The surface that the binder covers is a mostly nonpolar patch of strands and loops, with a few helix residues at its margin. Isoleucine, valine, leucine, phenylalanine and proline side chains make up much of it, a glutamate adds negative charge near the middle, and stretches of backbone are open to hydrogen bonding. The target is a Tc1-like transposase DDE domain-containing protein from Actinomycetes, and the sequence shown may be one domain of it. The binder is a nanobody, a single antibody domain that binds mainly through three loops, CDR1, CDR2 and CDR3. Structures and outcomes alike are computed by a structural model; they are plausible, but no experiment has tested them.

Target sequence: MNTRAWIVFLDESGVSLLPQVRRAYAPRGRTPHLRHRLNWKRASMAAALGYHATDPDRGPRLCFHLKPGSYDTAALIDVLEQVKVFYPGEPVILVWDGLSAHWSRAMRAWVAEQGWLTLERLPAYAPELNPVELLWSSLKKRELANPAGDHLADVADATEQGIHRINHHQHLPWSYLAHTGLTIHPPHPPNLRKDQ

Starting nanobody: QVQLVESGGGLVQPGGSLRLSCAASGFTLYDALTYWVRQAPGKGPEWLSHMQSRGGAAKYTDSVKGRFTISRDNAKNTLYLQMNSLKPDDTAVYYCVALPFTPRIRQYWGQGTQVTVSS

The two are predicted to dock like this:
Amino acid sequence: MNTRAWIVFLDESGVSLLPQVRRAYAPRGRTPHLRHRLNWKRASMAAALGYHATDPDRGPRLCFHLKPGSYDTAALIDVLEQVKVFYPGEPVILVWDGLSAHWSRAMRAWVAEQGWLTLERLPAYAPELNPVELLWSSLKKRELANPAGDHLADVADATEQGIHRINHHQHLPWSYLAHTGLTIHPPHPPNLRKDQ
Amino acid sequence: QVQLVESGGGLVQPGGSLRLSCAASGFTLYDALTYWVRQAPGKGPEWLSHMQSRGGAAKYTDSVKGRFTISRDNAKNTLYLQMNSLKPDDTAVYYCVALPFTPRIRQYWGQGTQVTVSS
Repeated sequence: MNTRAWIVFLDESGVSLLPQVRRAYAPRGRTPHLRHRLNWKRASMAAALGYHATDPDRGPRLCFHLKPGSYDTAALIDVLEQVKVFYPGEPVILVWDGLSAHWSRAMRAWVAEQGWLTLERLPAYAPELNPVELLWSSLKKRELANPAGDHLADVADATEQGIHRINHHQHLPWSYLAHTGLTIHPPHPPNLRKDQ
Repeated sequence: QVQLVESGGGLVQPGGSLRLSCAASGFTLYDALTYWVRQAPGKGPEWLSHMQSRGGAAKYTDSVKGRFTISRDNAKNTLYLQMNSLKPDDTAVYYCVALPFTPRIRQYWGQGTQVTVSS
């Protein structure tokens, strides 16, 4: 018998695309143009950290999304479609804050059609209860610490390196959870006393 | 402090019914993600069903869907699992689990109640 429920924390974060002066060195007779004002000034990231509800050996898992600009309900639904594919055939209990786009009429209508998905709301003004906040801090202090380039691809490359690092150090998602005070593990069975 | 106490387990014949109760103290079940887990002898824990906080939807694993019903009585601060059409494979210790979304987020487990389905 497999346990199948996942408790998944989702959060969004912004990242600034640093303006870069792009100089085109042209052959004789051409004028270079200043292009830095045409880049996106920011991008947004979404991360979903999943912890298995009963079996710690089946986790943790990290699903990541990046887009130019910011998230609205439609963009968040696209993120949740990615989460659905990431957890195929498995129930997901998604935990996120009370941001209006998370609980809009359109979001609620869409979720009502999703048999795999249940939404849970974090308490207001308590971002420290979401372990994804610690993931953001880790990424921004390491792979995103230096200025990102002026392209979304540069941010994507840096965050992919950070996601790869976290995936190869499985103690990191557990430490993020522990710092919130949340424990997702079954208790020890009552008769585990062999070292007494 | 936080406490979850299961009751209502016992011996029942195949095809029978039981209703498990989980009385909570130290927090309000309405504001928590709550669920049932069972552990059969020699097997790992199995999630069965959960109930979204604040009057939300219930969800079930396939092996119990249509036979088990989770519910909550907020006035009694008690979670229930109605188990119908019981099978020998349902024999296990049943645990109530709660995740209160409070500043001290912690998953709490009851001590379990034994259910035995046997002729």

Residues are numbered sequentially along each chain, not by an antibody scheme.

In the starting model, CDR1 places Leu33 against target Ile7, Ile93 and Glu120. In CDR2, His50 and Gln52 lie along the strand at Thr118 to Glu120, Ser53 hydrogen-bonds to Glu120, and Lys59 reaches Gly115. In CDR3, Phe101 packs against Val95, Glu120 and Pro123, Ile105 against Leu129 and Leu182, and Gln107 pairs with Thr183 and packs on Ile184. Framework residues, including Trp47 and Pro45, touch the loops around Ala5, Thr54 and Pro91.

## Candidate 1: A58T/R104K

This candidate carries one substitution in CDR2, A58T, and one in CDR3, R104K. It is a poorer predicted binder than the starting design, which remains the best design so far. Neither Ala58 nor Arg104 has a steady target contact beforehand, and neither Thr58 nor Lys104 is placed confidently afterwards. The contacts therefore do not explain the drop, and the two substitutions cannot be separated.

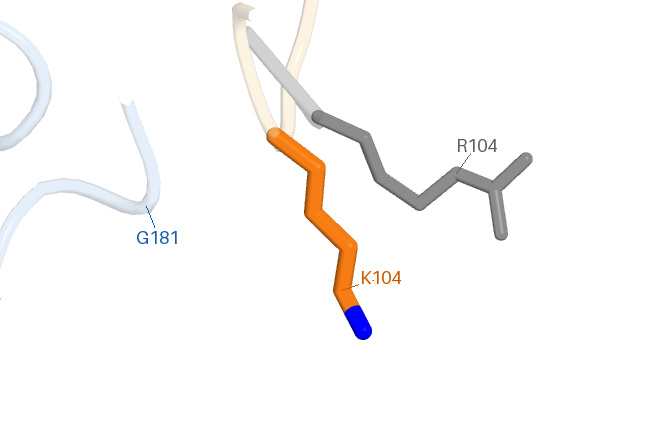
Close-up of R104K near target Gly181, with the old side chain in gray, the new one in orange and the target residue in blue. Dashes in these pictures mark polar contacts in a single prediction; the text counts only contacts that most of the models share.

## Candidate 2: L33Q/F101H/P103I

Here L33Q changes CDR1, while F101H and P103I change CDR3. The candidate ranks lower than the starting design and is not carried forward. Leu33 packs on target Ile7, Ile93 and Glu120, and Phe101 on Val95, Glu120 and Pro123; Pro103 only grazes Leu129. None of the three replacements has a reliable modelled position. A likely reason is polarity, since Gln and His are less suited than Leu and Phe to a largely nonpolar surface, but the three effects remain entangled.

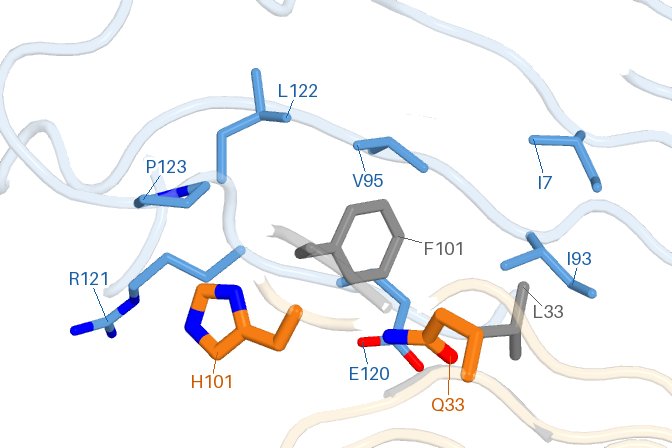
Close-up of L33Q and F101H, laid onto the earlier design's pose, with target Ile7, Ile93, Val95, Glu120, Arg121, Leu122 and Pro123.

## Candidate 3: T102R/R104K/I105L/R106K

Four neighbouring CDR3 residues change together: T102R, R104K, I105L and R106K. Computed binding goes up, and this candidate becomes the best design so far. Thr102 makes only slight contact with target Pro123 and Leu129, whereas Arg102 hydrogen-bonds to and packs on Tyr125. Lys104 gains packing on Gly181. Leu105 keeps its predecessor's contacts with Leu129 and Leu182, including the backbone pairing, and adds Phe9. Residue 106 stays at the margin as either Arg or Lys.

Elsewhere, Tyr35 gains a hydrogen bond to the backbone of Ala53 and His50 one to Glu120, while Glu46 leaves Thr3, Gln52 leaves Thr118 and Phe101 leaves Val95. The added CDR3 contacts plausibly outweigh these losses, though no single substitution can be credited. R104K also appears in the first candidate, so its effect cannot be read from either set alone.

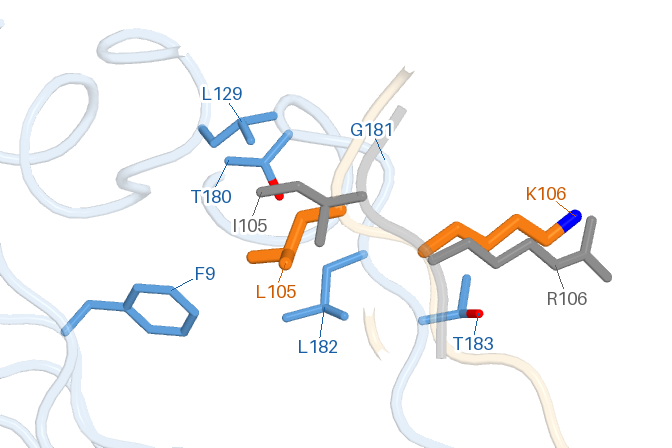
Close-up of I105L and R106K beside target Phe9, Leu129, Thr180, Gly181, Leu182 and Thr183.

## Candidate 4: K59L

The only substitution is K59L, in CDR2. It is predicted to stabilize the complex, and the candidate replaces its parent as the best design so far. Lys59 packs on target Gly115; Leu59 instead packs on Trp116, Leu117 and Thr118. Since nothing else changes, the gain belongs to this substitution. The inferred reason is that an uncharged, nonpolar side chain suits this stretch better than a charged one.

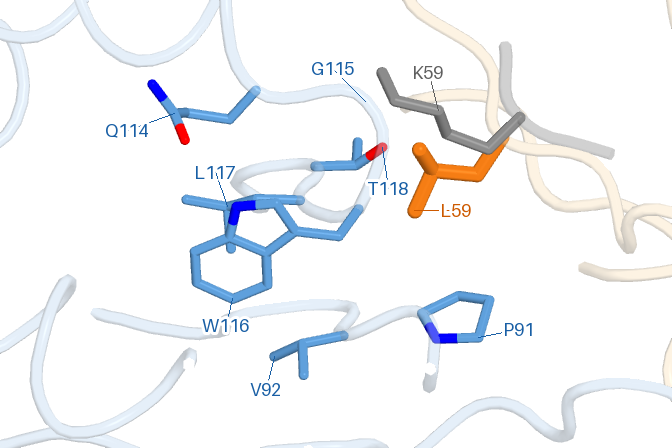
Close-up of K59L beside target Pro91, Val92, Gln114, Gly115, Trp116, Leu117 and Thr118.

## Candidate 5: Q52L/L59N/L105V

Q52L and L59N alter CDR2, and L105V alters CDR3. By the computed score the candidate is far inferior to the best design so far, which stands. Beforehand, the Gln52 side chain hydrogen-bonds to the backbone of target Leu119, Leu59 packs on Trp116, Leu117 and Thr118, and Leu105 packs on Phe9, Leu129 and Leu182. The replacements have no dependable placement. One inference is that Leu52 cannot supply the hydrogen bond made by the Gln side chain; how much the other two changes contribute is unknown.

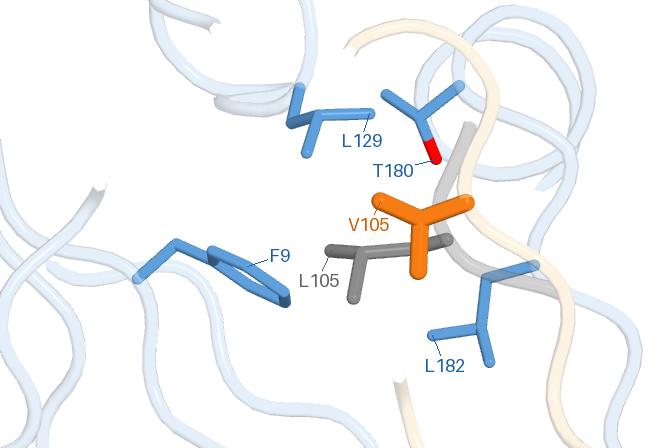
Close-up of L105V, laid onto the earlier design's pose, with target Phe9, Leu129, Thr180 and Leu182.

## Candidate 6: Q107H

A single substitution, Q107H, falls near the end of CDR3. It is predicted to destabilize the complex strongly, so Gln107 is retained. The Gln side chain hydrogen-bonds to the backbone of target Ala53 and His185 and packs on Ile184. His107 cannot be positioned with confidence. Both residues are polar, so polarity alone does not account for the result; the different size and shape of His may prevent it from replacing Gln. With no other change present, the large loss can be assigned to this position.

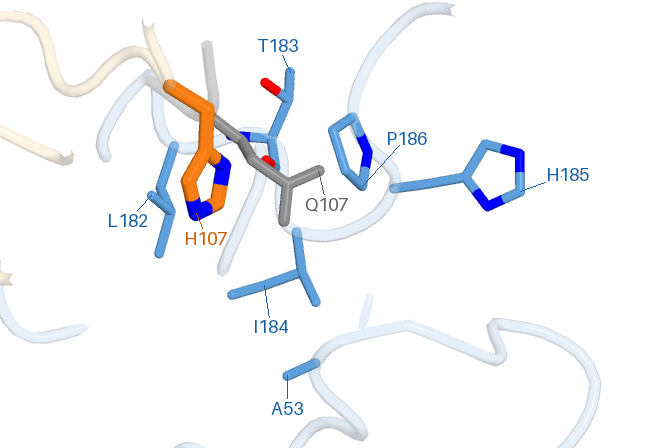
Close-up of Q107H beside target Ala53, Leu182, Thr183, Ile184, His185 and Pro186.

## Candidate 7: L59K/F101L/L105I/Q107R

L59K in CDR2 is combined with F101L, L105I and Q107R in CDR3. Computed binding goes down sharply, and the best design so far is unchanged. L59K reverses the substitution that helps on its own in candidate 4, so it probably accounts for part of the loss. The set also disturbs Phe101, which packs on target Leu122, Pro123 and Leu129, as well as Leu105 and the hydrogen-bonding Gln107. No replacement is confidently placed, and the remaining shares cannot be assigned.

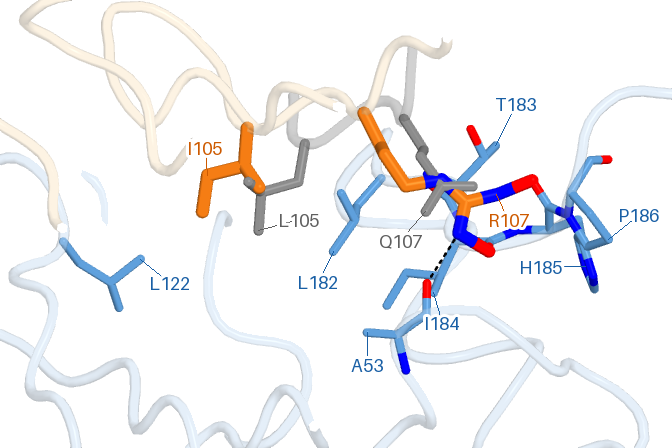
Close-up of L105I and Q107R beside target Ala53, Leu122, Leu182, Thr183, Ile184, His185 and Pro186.

## Candidate 8: L59K/F101L/P103G/L105I

This set repeats L59K, F101L and L105I, leaves Gln107 intact and adds P103G in CDR3. It too ranks far lower than the best design so far and is set aside. Pro103 has no steady target contact to lose, while the other three positions all pack on the target beforehand. The comparison with candidate 7 shows that a large predicted loss does not require Q107R. As an inference, Leu101 offers less surface than Phe and no aromatic ring, but its separate effect is not isolated.

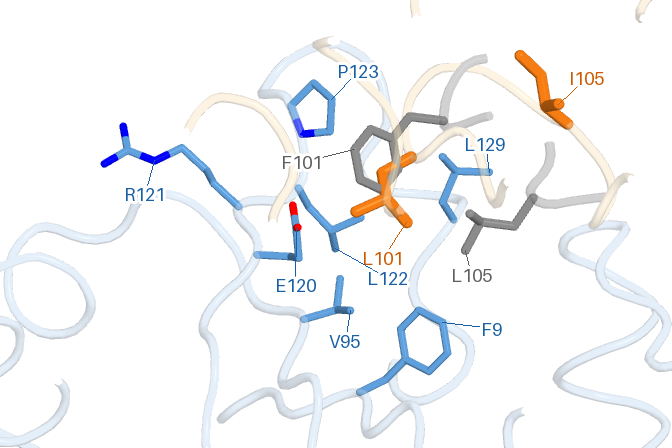
Close-up of F101L and L105I, laid onto the earlier design's pose, with target Phe9, Val95, Glu120, Arg121, Leu122, Pro123 and Leu129.

## Candidate 9: F101W/P103N

Two CDR3 substitutions, F101W and P103N, are made together. The result is a better predicted binder, which becomes the best design so far. Phe101 packs on target Leu122, Pro123 and Leu129; Trp101 keeps all three and adds Val95. Asn103 only brushes Thr183. The larger aromatic surface of Trp is a reasonable explanation, although P103N is not tested separately.

The binder also shifts in the model. Tyr35 exchanges Ile7 for Ile93, Lys104 gains Leu129, and Pro45 forms a backbone pairing with Thr3, while Val37 and Pro45 leave Thr54.

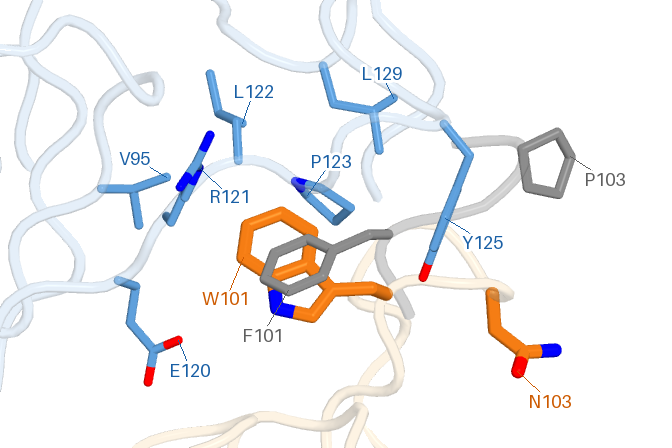
Close-up of F101W and P103N beside target Val95, Glu120, Arg121, Leu122, Pro123, Tyr125 and Leu129.

## Candidate 10: A32S/Y35V/A57S

A32S and Y35V lie in CDR1, and A57S in CDR2. The candidate is superior by the computed score and is carried forward as the best design so far. That outcome is not obvious from the substituted residues: Tyr35 packs on target Ala53 and Ile93, but Val35 has no steady contact, and positions 32 and 57 remain nearly or wholly without contact.

Around them, Leu33 gains Ile93 and Trp47 gains Ala53 and Thr54. Against this, Trp47 loses Pro91, Lys106 loses its packing on Thr183 and Trp109 leaves Thr54. The contacts do not settle why the balance is favorable, or which substitution matters.

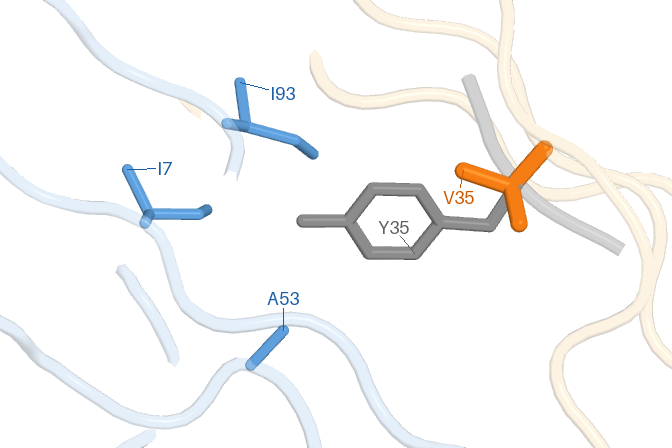
Close-up of Y35V beside target Ile7, Ala53 and Ile93.

## Candidate 11: L33I/H50N/W101R

One substitution falls in each loop: L33I in CDR1, H50N in CDR2 and W101R in CDR3. Together they make a much poorer predicted binder, and the best design so far is kept. Leu33 packs on target Ile93; His50 packs on Ile93 and Thr118 and hydrogen-bonds to Thr118; Trp101 packs on Val95, Leu122, Pro123 and Leu129 and hydrogen-bonds to Glu120. All three replacements lack a confident placement. Arg carries a charge opposite to that of Glu120, but it lacks Trp's aromatic surface, which may contribute to the loss.

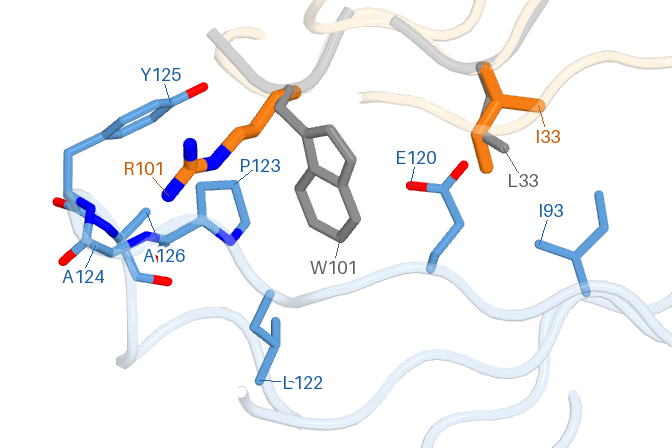
Close-up of L33I and W101R, laid onto the earlier design's pose, with target Ile93, Glu120, Leu122, Pro123, Ala124, Tyr125 and Ala126.

## Candidate 12: R54V/A58N/R102V

R54V and A58N change CDR2, and R102V changes CDR3. The combination is predicted to destabilize the complex by a large margin and is not adopted. The Arg54 side chain hydrogen-bonds to the backbone of target Arg121; Val54 packs on the target's Trp103 instead. Arg102 packs on Tyr125, where Val102 makes only marginal contact. Residue 58 stays marginal.

His50 gains a hydrogen bond to Glu120 and Gln52 gains Thr118, but Leu33 leaves Ile93, Leu59 leaves Gly115 and Trp101 loses its hydrogen bond to Glu120. A likely factor is that Val has no polar side-chain group to replace Arg54's hydrogen bond.

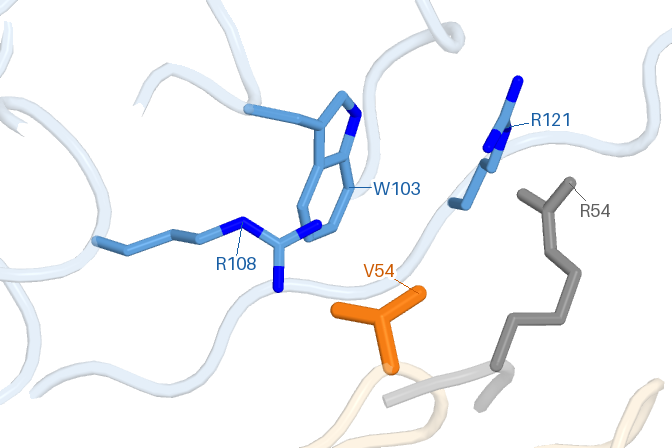
Close-up of R54V, with the old binder laid onto the new pose, beside target Trp103, Arg108 and Arg121.

## Candidate 13: D31N/K106H

D31N alters CDR1 and K106H alters CDR3. Computed binding goes down by a large amount, leaving the best design so far in place. Asp31 hydrogen-bonds to and packs on target Tyr125, but Asn31 has no steady contact. At position 106, the backbone hydrogen bond to Thr183 persists and the His side chain adds another. Leu33 also loses Ile93. The loss of Asp's negative charge may weaken the Tyr125 contact, although K106H could still contribute to the result.

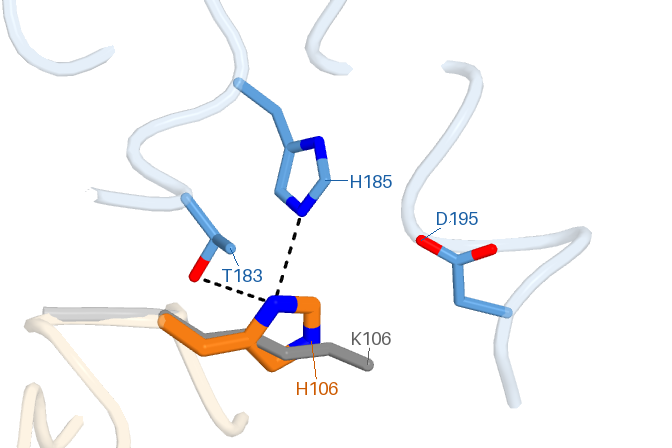
Close-up of K106H beside target Thr183, His185 and Asp195.

## Candidate 14: R54K/L59F/L99I

R54K and L59F fall in CDR2, and L99I in CDR3. The candidate ranks far lower, so its parent remains the best design so far. Lys54 has no steady contact in place of Arg54's hydrogen bond to the Arg121 backbone. Leu59 covers target Gly115, Trp116, Leu117 and Thr118, whereas Phe59 packs only on Pro91. Ile99, by contrast, gains packing on Leu182.

Other gains are Trp47 on Ile93, Gln52 on Thr118 and Tyr95 on Pro189. Asp31 loses its hydrogen bond to Tyr125, Arg102 its packing there, and Lys104 its contact with Leu129. Phe is nonpolar but bulkier than Leu, so size may matter at position 59; the set does not isolate it.

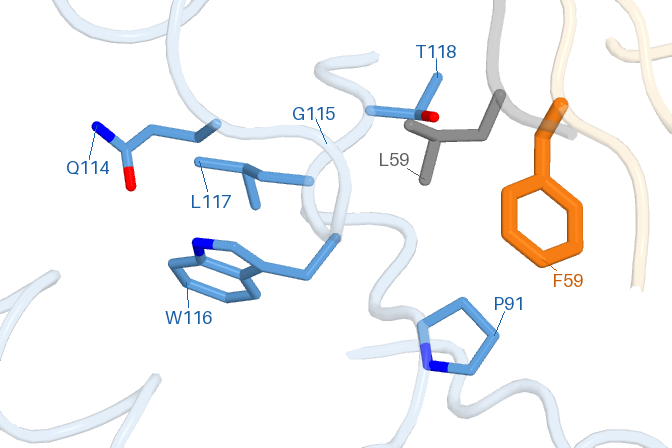
Close-up of L59F beside target Pro91, Gln114, Gly115, Trp116, Leu117 and Thr118.

## Candidate 15: S53N/W101E/K106Q

S53N lies in CDR2, while W101E and K106Q lie in CDR3. By the computed score this candidate is far inferior to the best design so far and is rejected. The model places the binder differently. Ser53's hydrogen bonds to target Glu120, from backbone and side chain, vanish with Asn53. Trp101's packing is replaced by a Glu close to Glu160, and the residue 106 backbone bonds to Gln82 rather than Thr183. Repulsion between like charges at Glu101 and Glu160 is a probable contributor, but not an isolated cause.

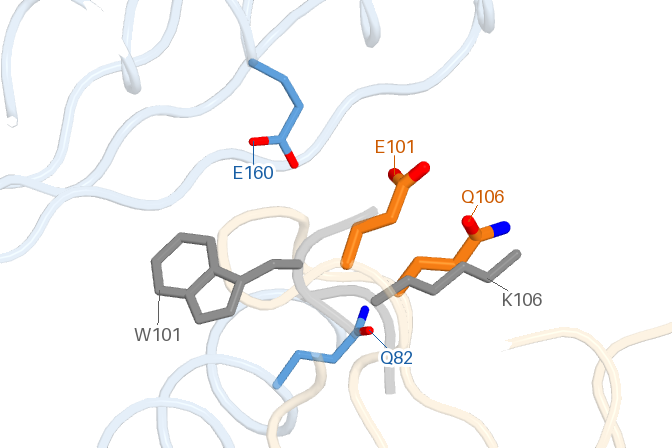
Close-up of W101E and K106Q, with the old binder laid onto the new pose, beside target Gln82 and Glu160.

## Final design

The overall best is candidate 10, which carries the accepted substitutions of candidates 3, 4, 9 and 10. It ranks far higher than the starting design, and its predicted interface is confident.

Final nanobody: QVQLVESGGGLVQPGGSLRLSCAASGFTLYDSLTVWVRQAPGKGPEWLSHMQSRGGSALYTDSVKGRFTISRDNAKNTLYLQMNSLKPDDTAVYYCVALPWRNKLKQYWGQGTQVTVSS

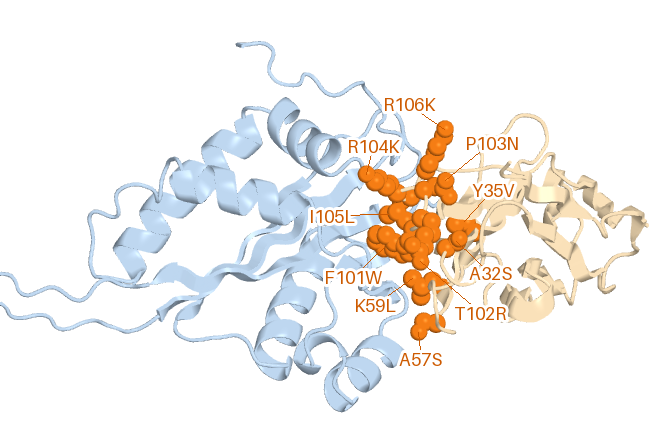
The whole final complex, with the target in pale blue, the binder in pale orange and the side chains that differ from the start as orange spheres.

## What this target wants from a binder

The predictions most clearly favor Leu at position 59 and Gln at 107, the two positions tested alone. Leu59 suits the stretch from Gly115 to Thr118 better than Lys; Asn and Phe appear only in losing sets. Gln107 offers side-chain hydrogen bonding to target backbone that His does not replace, and Arg fares no better within a larger set.

In CDR3, the predictions favor a broad aromatic residue at 101, with Trp the leading choice, against Val95, Leu122, Pro123 and Leu129. His, Leu, Arg and Glu all occur in losing combinations there. Leu105 suits the nonpolar surface around Leu182, and Arg102 the Tyr125 region, though neither is tested alone.

Elsewhere, the safer course is to keep Leu33 near Ile93, Asp31 near Tyr125, and the polar CDR2 residues His50, Gln52, Ser53 and Arg54 along the strand from Thr118 to Arg121. Every set that changes one of them ranks lower, but always alongside other substitutions. What to avoid is charge or lost nonpolar surface at 59 and 101, and the loss of side chains that hydrogen-bond to the target's backbone. New contacts alone are a weak guide: several losing candidates gain some, while Y35V gives up contacts within a set that ranks higher.